Target, a TnsA endonuclease N-terminal domain-containing protein from Arcobacteraceae: MNQRKIKKSHISVSGYFSSYKSKRQINFESKLEHDFYLILEFDKTVKSYQEQPFKIYYTYQERKRRYTPDTLVNYIDGTQKVFEVKPIFKIQNDIELQEKIELQKQKIKEEKNLELCIFTDVDIDKIYMDNIKIIYNFAFIKENKEIQDKIKNELFKLNIQIPIKELLDKITNNQSDRLKYIPYVWNLVFNNLESIDFTKKITMASIINPKGLK

Starting minibinder, 74 residues: MKISKEEARRVVKEALEEYDPDKDYDSALELAKETFRRLGIKVPNPGYYLPYFRDPEGFNELLDALEELASEQQ

Modelled complex:
Amino acid sequence: MNQRKIKKSHISVSGYFSSYKSKRQINFESKLEHDFYLILEFDKTVKSYQEQPFKIYYTYQERKRRYTPDTLVNYIDGTQKVFEVKPIFKIQNDIELQEKIELQKQKIKEEKNLELCIFTDVDIDKIYMDNIKIIYNFAFIKENKEIQDKIKNELFKLNIQIPIKELLDKITNNQSDRLKYIPYVWNLVFNNLESIDFTKKITMASIINPKGLK
Amino acid sequence: MKISKEEARRVVKEALEEYDPDKDYDSALELAKETFRRLGIKVPNPGYYLPYFRDPEGFNELLDALEELASEQQ
Repeated sequence: MNQRKIKKSHISVSGYFSSYKSKRQINFESKLEHDFYLILEFDKTVKSYQEQPFKIYYTYQERKRRYTPDTLVNYIDGTQKVFEVKPIFKIQNDIELQEKIELQKQKIKEEKNLELCIFTDVDIDKIYMDNIKIIYNFAFIKENKEIQDKIKNELFKLNIQIPIKELLDKITNNQSDRLKYIPYVWNLVFNNLESIDFTKKITMASIINPKGLK
Repeated sequence: MKISKEEARRVVKEALEEYDPDKDYDSALELAKETFRRLGIKVPNPGYYLPYFRDPEGFNELLDALEELASEQQ
């Protein structure tokens, strides 16, 4: 359950993120939070995650403070971490915040036996981020077994690395049919993240590797 | 599609004056939306075609496919 009420603002980016891993909508309050959730969706070591998982109380400058981490992440290996998501400039320019974060880390370790990690915009590679935003368009496509099987069969038959545009040439000679296959080719990439190099700009010339399919 | 590939290329050049697809994801998406709007072409989701807009050869391939799709819808 979320532990804080989400407010929509006409000044900042906020809304609902459809999580493929969690099979539910997750509220975000900033572009950086949205980007963080998307990074988690594409991280193979992440099993699931939950926004605003709990609150803790600590004392700072003789005042009782409440803190709710932004996200709890459950990893496939069974470990867990909690994350605070914040732009680096807000941390670098705020000594009180830095001191509070250290207290929050200590308290969360004491009470929950969890590590509090900080995610910032410095942690984002632009090429990678743009690529996963593009590929996430294909996470929730309507199933079409005939098309999906045709694409997989062609890739298994070829059994070589091939540009996406050339794969489409192998699937169909009809240019308008390419538009029908496009969502499903990229959905295959979404479901098989090792099939393509996300560190390079994704285009129709991007190389898909059949060895990355499962 | 009722316009020629030359007219379509001019439409995209005009849209590129407003939207740089290499700046960020949002700029690429707006270019795609504007391109389809100016061409008068209805697609299910402009975001499905973003990889086409990220290099010139990709865009030419998209135009060929859109021309064929438009003739099928007539």

The site was a mostly helical face of the target, with a nonpolar stretch that included Ile134, Phe138, Ile141, Leu179, Ile182, Pro183 and Trp186. Beside it ran the loop from Lys201 to Ala205, and around it lay polar residues such as Lys126, Asp130, Asn137, Lys165 and Gln175. The starting binder laid helix 3 across the nonpolar stretch. Its Tyr25, in helix 2, reached the target's Asp130 to Asn137, while helix 4 ran along the target's Gln175 to Leu179. All structures and binding outcomes here were predicted by computation, and none was measured in an experiment.

The first mutant, D64N in helix 4, raised computed binding and became the baseline. Asp64 had only grazed the target's Gln175, and Asn64 kept no lasting contact. Elsewhere, hydrogen bonds appeared to the target's Asn137, Leu179 and Lys201, while those to Lys126 and Asp130 disappeared. Removing a negative charge may have let the binder settle differently, but the local contacts did not explain the gain.

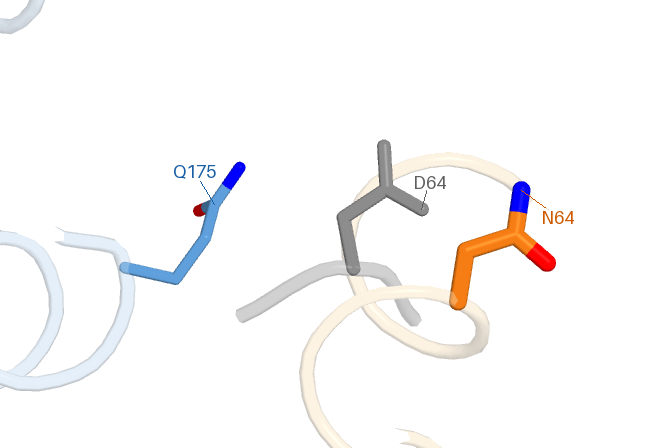
D64N beside the target's Gln175, with the old side chain in gray, the new one in orange and target residues in blue. Here and below, any dashes link polar atoms that lie close in one sampled model; only those that persist from model to model count as bonds in the text.

With Y48W/A65V, computed binding went up again, and both mutations were kept. In helix 3, Tyr48 had rested against the target's Phe138, Ile141 and Pro183. Trp48 held those contacts, extended to Asn137 and hydrogen bonded to its backbone, as a broad ring with an NH donor can. In helix 4, Val65 reached the target's Leu179, where Ala65 had met only Gln175. Both plausibly buried more nonpolar surface, so neither could take sole credit.

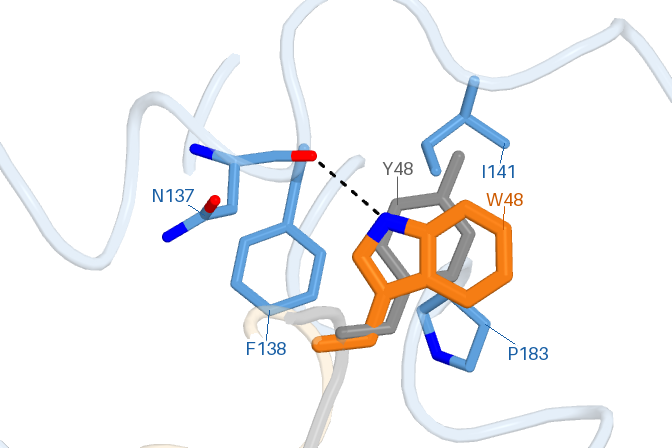
Y48W with the target's Asn137, Phe138, Ile141 and Pro183.

D26G lowered computed binding and was dropped. Asp26, in helix 2, had lain at the edge of contact with the target's Lys31, and glycine had no steady partner. The cost may have come from losing a weak charge attraction, or from loosening the helix right beside the binder's well-engaged Tyr25.

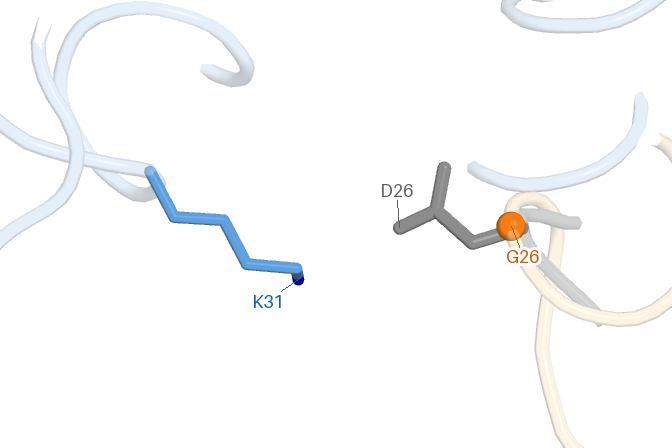
D26G near the target's Lys31.

Computed binding held level with D55S, so the baseline stood. Asp55, in the loop after helix 3, had leaned on the target's Thr203, and the shorter serine let go of it. That contact apparently contributed little.

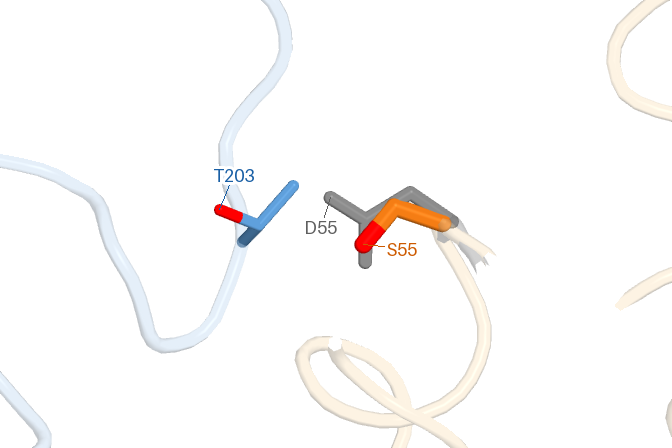
D55S next to the target's Thr203.

The mutant E18D/W48L brought computed binding down and was set aside. Position 18, in helix 1, stayed clear of the target with either acid. Leu48 still met the target's Asn137, Phe138 and Ile141, but it fell short of Pro183 and could not donate the hydrogen bond to the Asn137 backbone. Losing the indole was the likelier cause, although it was not tested alone.

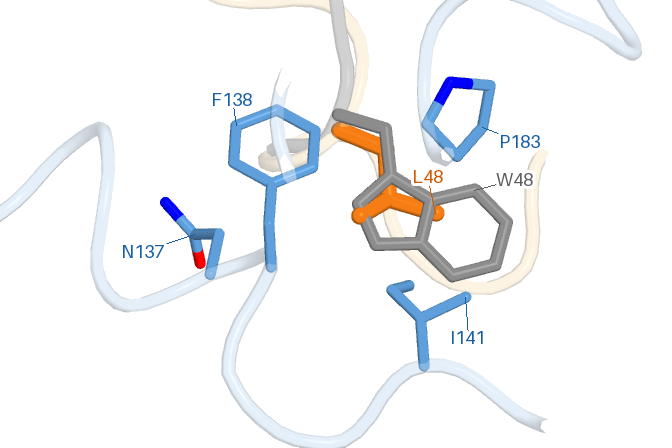
W48L with the target's Asn137, Phe138, Ile141 and Pro183.

R54K/E72M made no real difference to computed binding and was not adopted. In helix 3, Lys54 lay along the target's Ile134, Lys201 and Thr203 as arginine had, and kept the backbone hydrogen bond to Lys201, but gave up the bonds to Asn131 and the Ile202 backbone. In helix 4, Met72 lost glutamate's bond to the target's Gln175 backbone and only brushed Asn174 and Ser176. The lost hydrogen bonds seemed dispensable, unless the mutations offset each other.

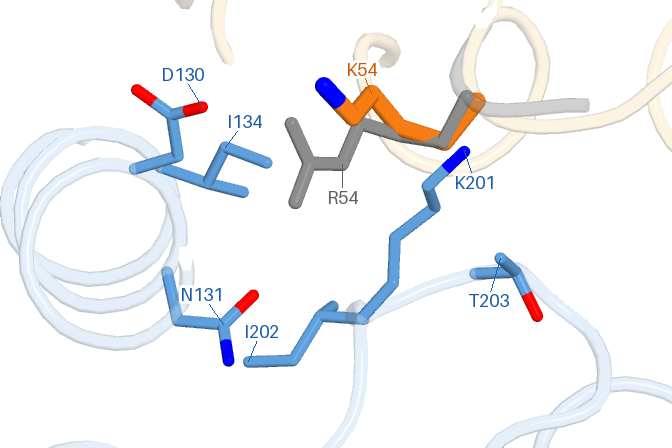
R54K among the target's Asp130, Asn131, Ile134, Lys201, Ile202 and Thr203.

Computed binding fell with P51W/E68S, which was discarded. Pro51, in helix 3, had nestled against the target's Ile134, Trp186, Thr203 and Met204, with a main-chain hydrogen bond to Met204. Tryptophan also reached Ile135, Phe138 and Ile202, but traded that bond for one to the Ile202 backbone, and the binder's Tyr49 came away from the target's Leu179. In helix 4, Ser68 largely lost glutamate's contact with the target's Gln175. The bulky ring may have displaced helix 3, though the serine could also have been responsible.

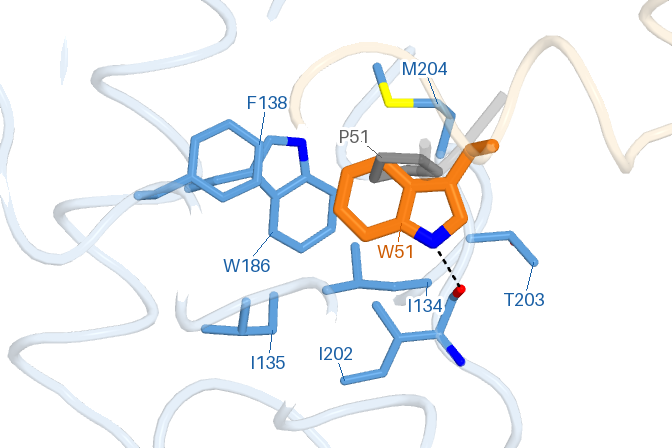
P51W among the target's Ile134, Ile135, Phe138, Trp186, Ile202, Thr203 and Met204.

E72M on its own left computed binding about where it was, and Glu72 stayed. Once more the bond to the target's Gln175 backbone gave way to glancing contact with Asn174 and Ser176. A hydrogen bond near the end of a helix, probably competing with water, can be worth little. The result also suggested that R54K had been close to neutral itself.

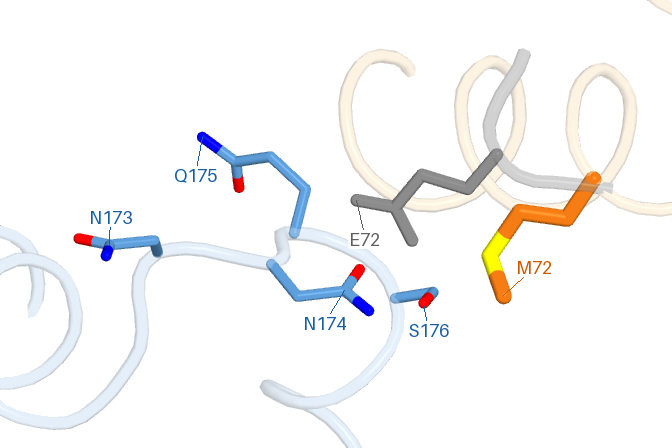
E72M beside the target's Asn173, Asn174, Gln175 and Ser176.

For E61Y, computed binding went down, leaving the baseline in place. Glu61, in helix 4, had lain against the target's Lys165 and formed a salt bridge with it. Tyrosine turned instead to the target's Arg178, resting on it and hydrogen bonding to both it and Gln175. These neutral interactions apparently did not make up for losing an acid beside a basic part of the target.

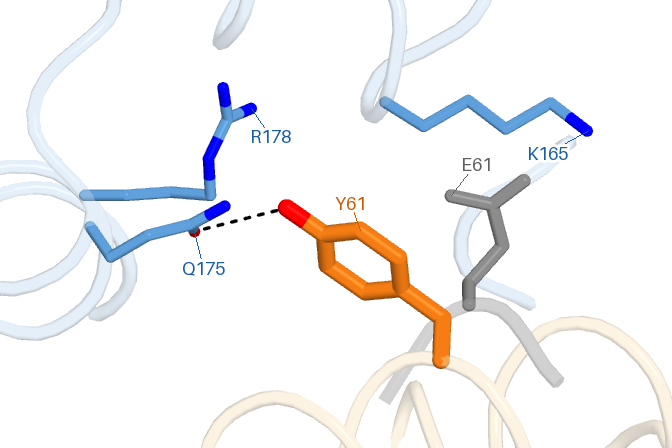
E61Y with the target's Lys165, Gln175 and Arg178.

R9E/R54L sent computed binding up and became the new baseline. Position 9, in helix 1, had no regular target partner before or after. Leu54 shed arginine's hydrogen bonds but still covered the target's Ile134, Lys201 and Thr203. Elsewhere, the binder's Asp22 regained a salt bridge to the target's Lys201, and Lys23 a backbone bond to Lys126. Both mutations made the binder more negative, which may have suited a site ringed with lysines, but their shares were not separated.

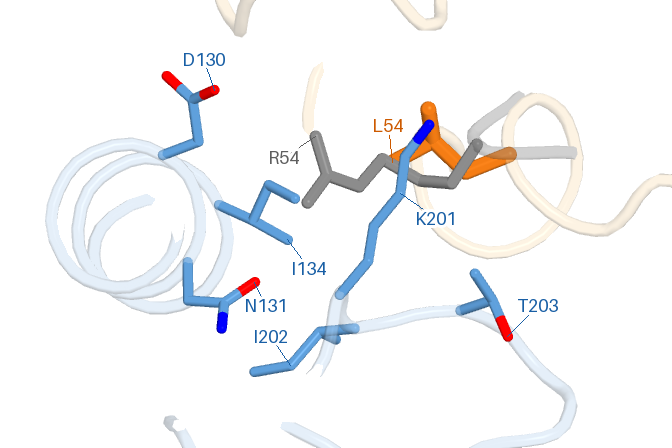
R54L among the target's Asp130, Asn131, Ile134, Lys201, Ile202 and Thr203.

Computed binding dropped sharply with P21A/L50F, and the mutant was rejected. Pro21, in the loop before helix 2, had only skimmed the target's Lys201, and Leu50, in helix 3, had lightly touched the target's Ile134 and Asn137. The mutant could not be placed reliably on the target, so its contacts were unknown. A looser loop or a crowded helix might have disturbed the binder's own shape.

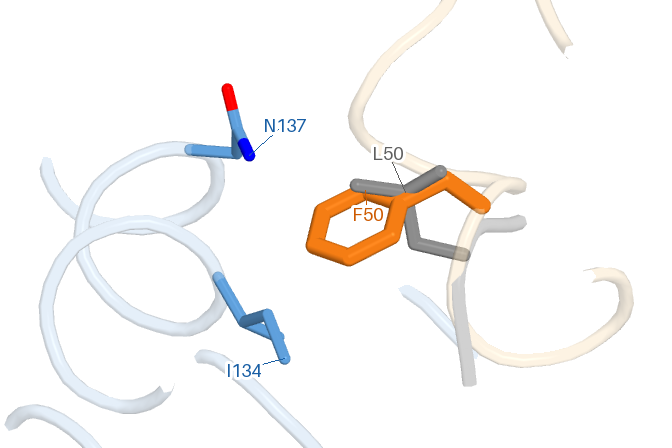
L50F near the target's Ile134 and Asn137.

L50S alone also cut computed binding steeply, so Leu50 remained. Serine was as marginally in touch with the target's Ile134 and Asn137 as leucine had been, although the binder's Asn45 lost part of its hold on Asn137. Those changes hardly explained so large a fall. Leucine may have braced helix 3 against the rest of the binder, a role for which serine would be too small and polar and phenylalanine perhaps too bulky.

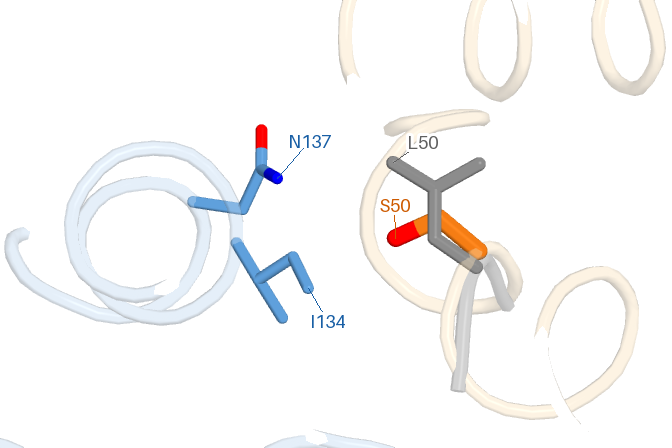
L50S near the target's Ile134 and Asn137.

L54R/N64D, which restored two starting residues, left computed binding essentially unchanged and was not carried forward. Arg54 met the target's Ile134 and Lys201 and recovered the backbone bond to Lys201, but lacked leucine's contact with Thr203. Asp64 formed a backbone hydrogen bond to the target's Gln175, which asparagine had merely brushed. Neither Leu54 nor Asn64 therefore looked essential in this setting, despite their place in earlier gains.

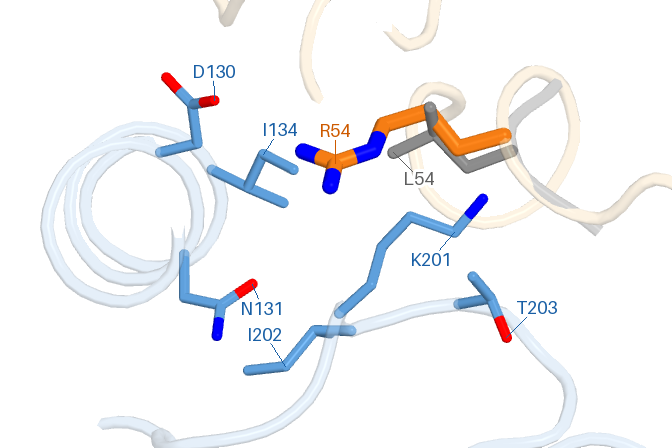
L54R among the target's Asp130, Asn131, Ile134, Lys201, Ile202 and Thr203.

Computed binding scarcely moved with K23S/E68L, and the baseline was retained. Loop residue 23 bonded to the target's Lys126 through its backbone, which serine could do as well as lysine. Leu68 kept glutamate's contacts with the target's Gln175 and Leu179 while losing Ser176. Side-chain reach may have mattered more than charge at position 68.

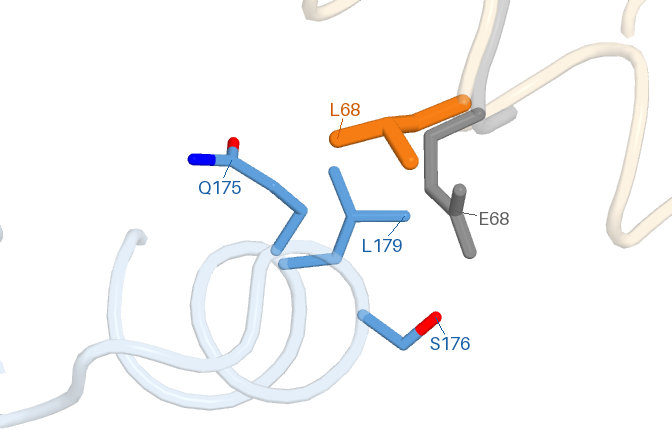
E68L against the target's Gln175, Ser176 and Leu179.

Y49E/E68D drove computed binding far down and was abandoned. Tyr49, in helix 3, had sat at the fringe of the target's Leu179 and Ile182, and Glu68 had lain across Gln175, Ser176 and Leu179. No trustworthy bound arrangement emerged for the mutant. Placing a charge beside nonpolar residues could have been costly, as could shortening residue 68, and the two effects could not be told apart.

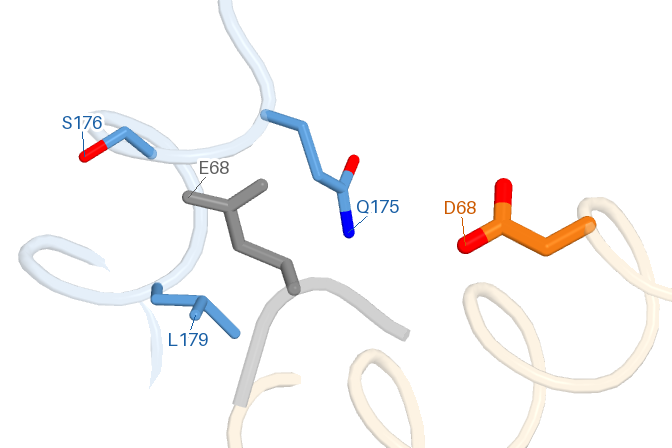
E68D, laid onto the baseline's pose, with the target's Gln175, Ser176 and Leu179.

With P21D/E61N, computed binding declined, and neither mutation was kept. Asp21 lost proline's slight contact with the target's Lys201, and the neighboring binder residues Asp22 and Lys23 lost their links to Lys201 and Lys126, suggesting that the loop had shifted. Asn61, like Glu61 in this baseline, only grazed the target's Lys165, but it lacked the complementary charge. Either mutation could have contributed.

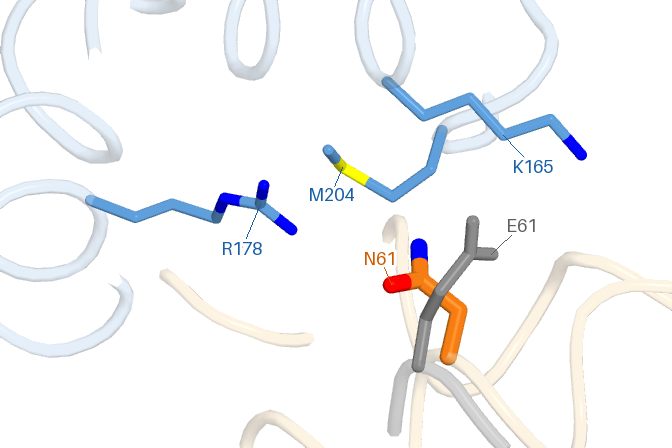
E61N with the target's Lys165, Arg178 and Met204.

L69A had no clear effect on computed binding, so Leu69 stayed. In helix 4, alanine retained only a trace of leucine's contact with the target's Leu179, and the binder's Val65 also drew away. Meanwhile the binder's Glu72 moved against Leu179 and its Tyr49 against Ile182, which may have compensated.

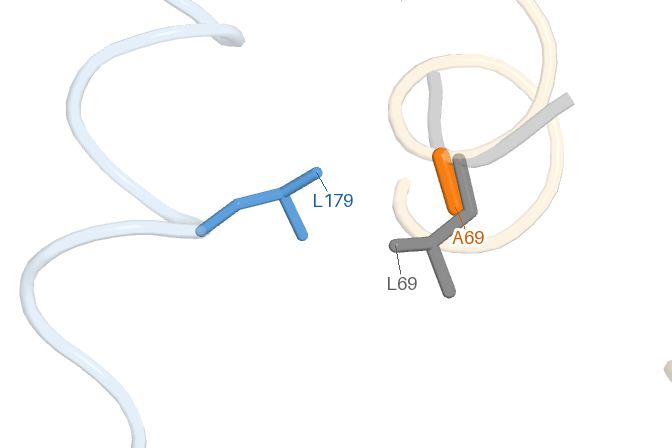
L69A beside the target's Leu179.

The best design overall carried R9E/Y48W/R54L/D64N/A65V. Its computed binding was far above that of the start, and its interface was predicted with confidence.

Final sequence: MKISKEEAERVVKEALEEYDPDKDYDSALELAKETFRRLGIKVPNPGWYLPYFLDPEGFNELLNVLEELASEQQ

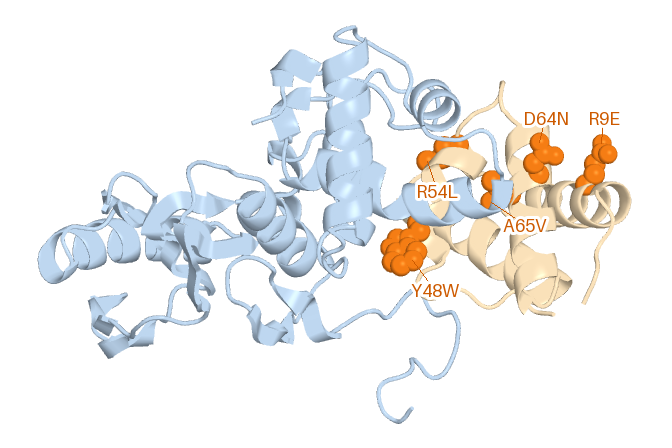
The final complex, with the target in pale blue, the binder in pale orange and the side chains that differ from the start as orange spheres.

The predictions favored an interface built on binder helix 3. Position 48 did best with tryptophan, spanning the target's Phe138, Ile141 and Pro183 and bonding to the Asn137 backbone. The compact Pro51 fitted against the target's Ile134, Trp186, Thr203 and Met204, with Tyr52 covering Ile182 and Met204. Position 54 accepted leucine, arginine or lysine, all able to lay a carbon chain along the target's Ile134 and Lys201. The binder's Tyr25 and Asn45 supplied hydrogen bonds to the target's Asn137, though neither was varied. On helix 4, Val65 and either glutamate or leucine at 68 suited the surface around the target's Leu179. Acids at binder positions 22, 26 and 61 complemented the target's Lys201, Lys31 and Lys165, while positions 23, 55, 69 and 72 tolerated the substitutions tried.

The predictions argued most clearly against serine in place of the binder's Leu50, despite its slight target contact, and against glycine at 26 or tyrosine at 61. With less certainty, because the mutations came in pairs, they also disfavored replacing Pro21, a smaller residue at 48, a charge at 49, large rings at 50 or 51, and short polar side chains at 68.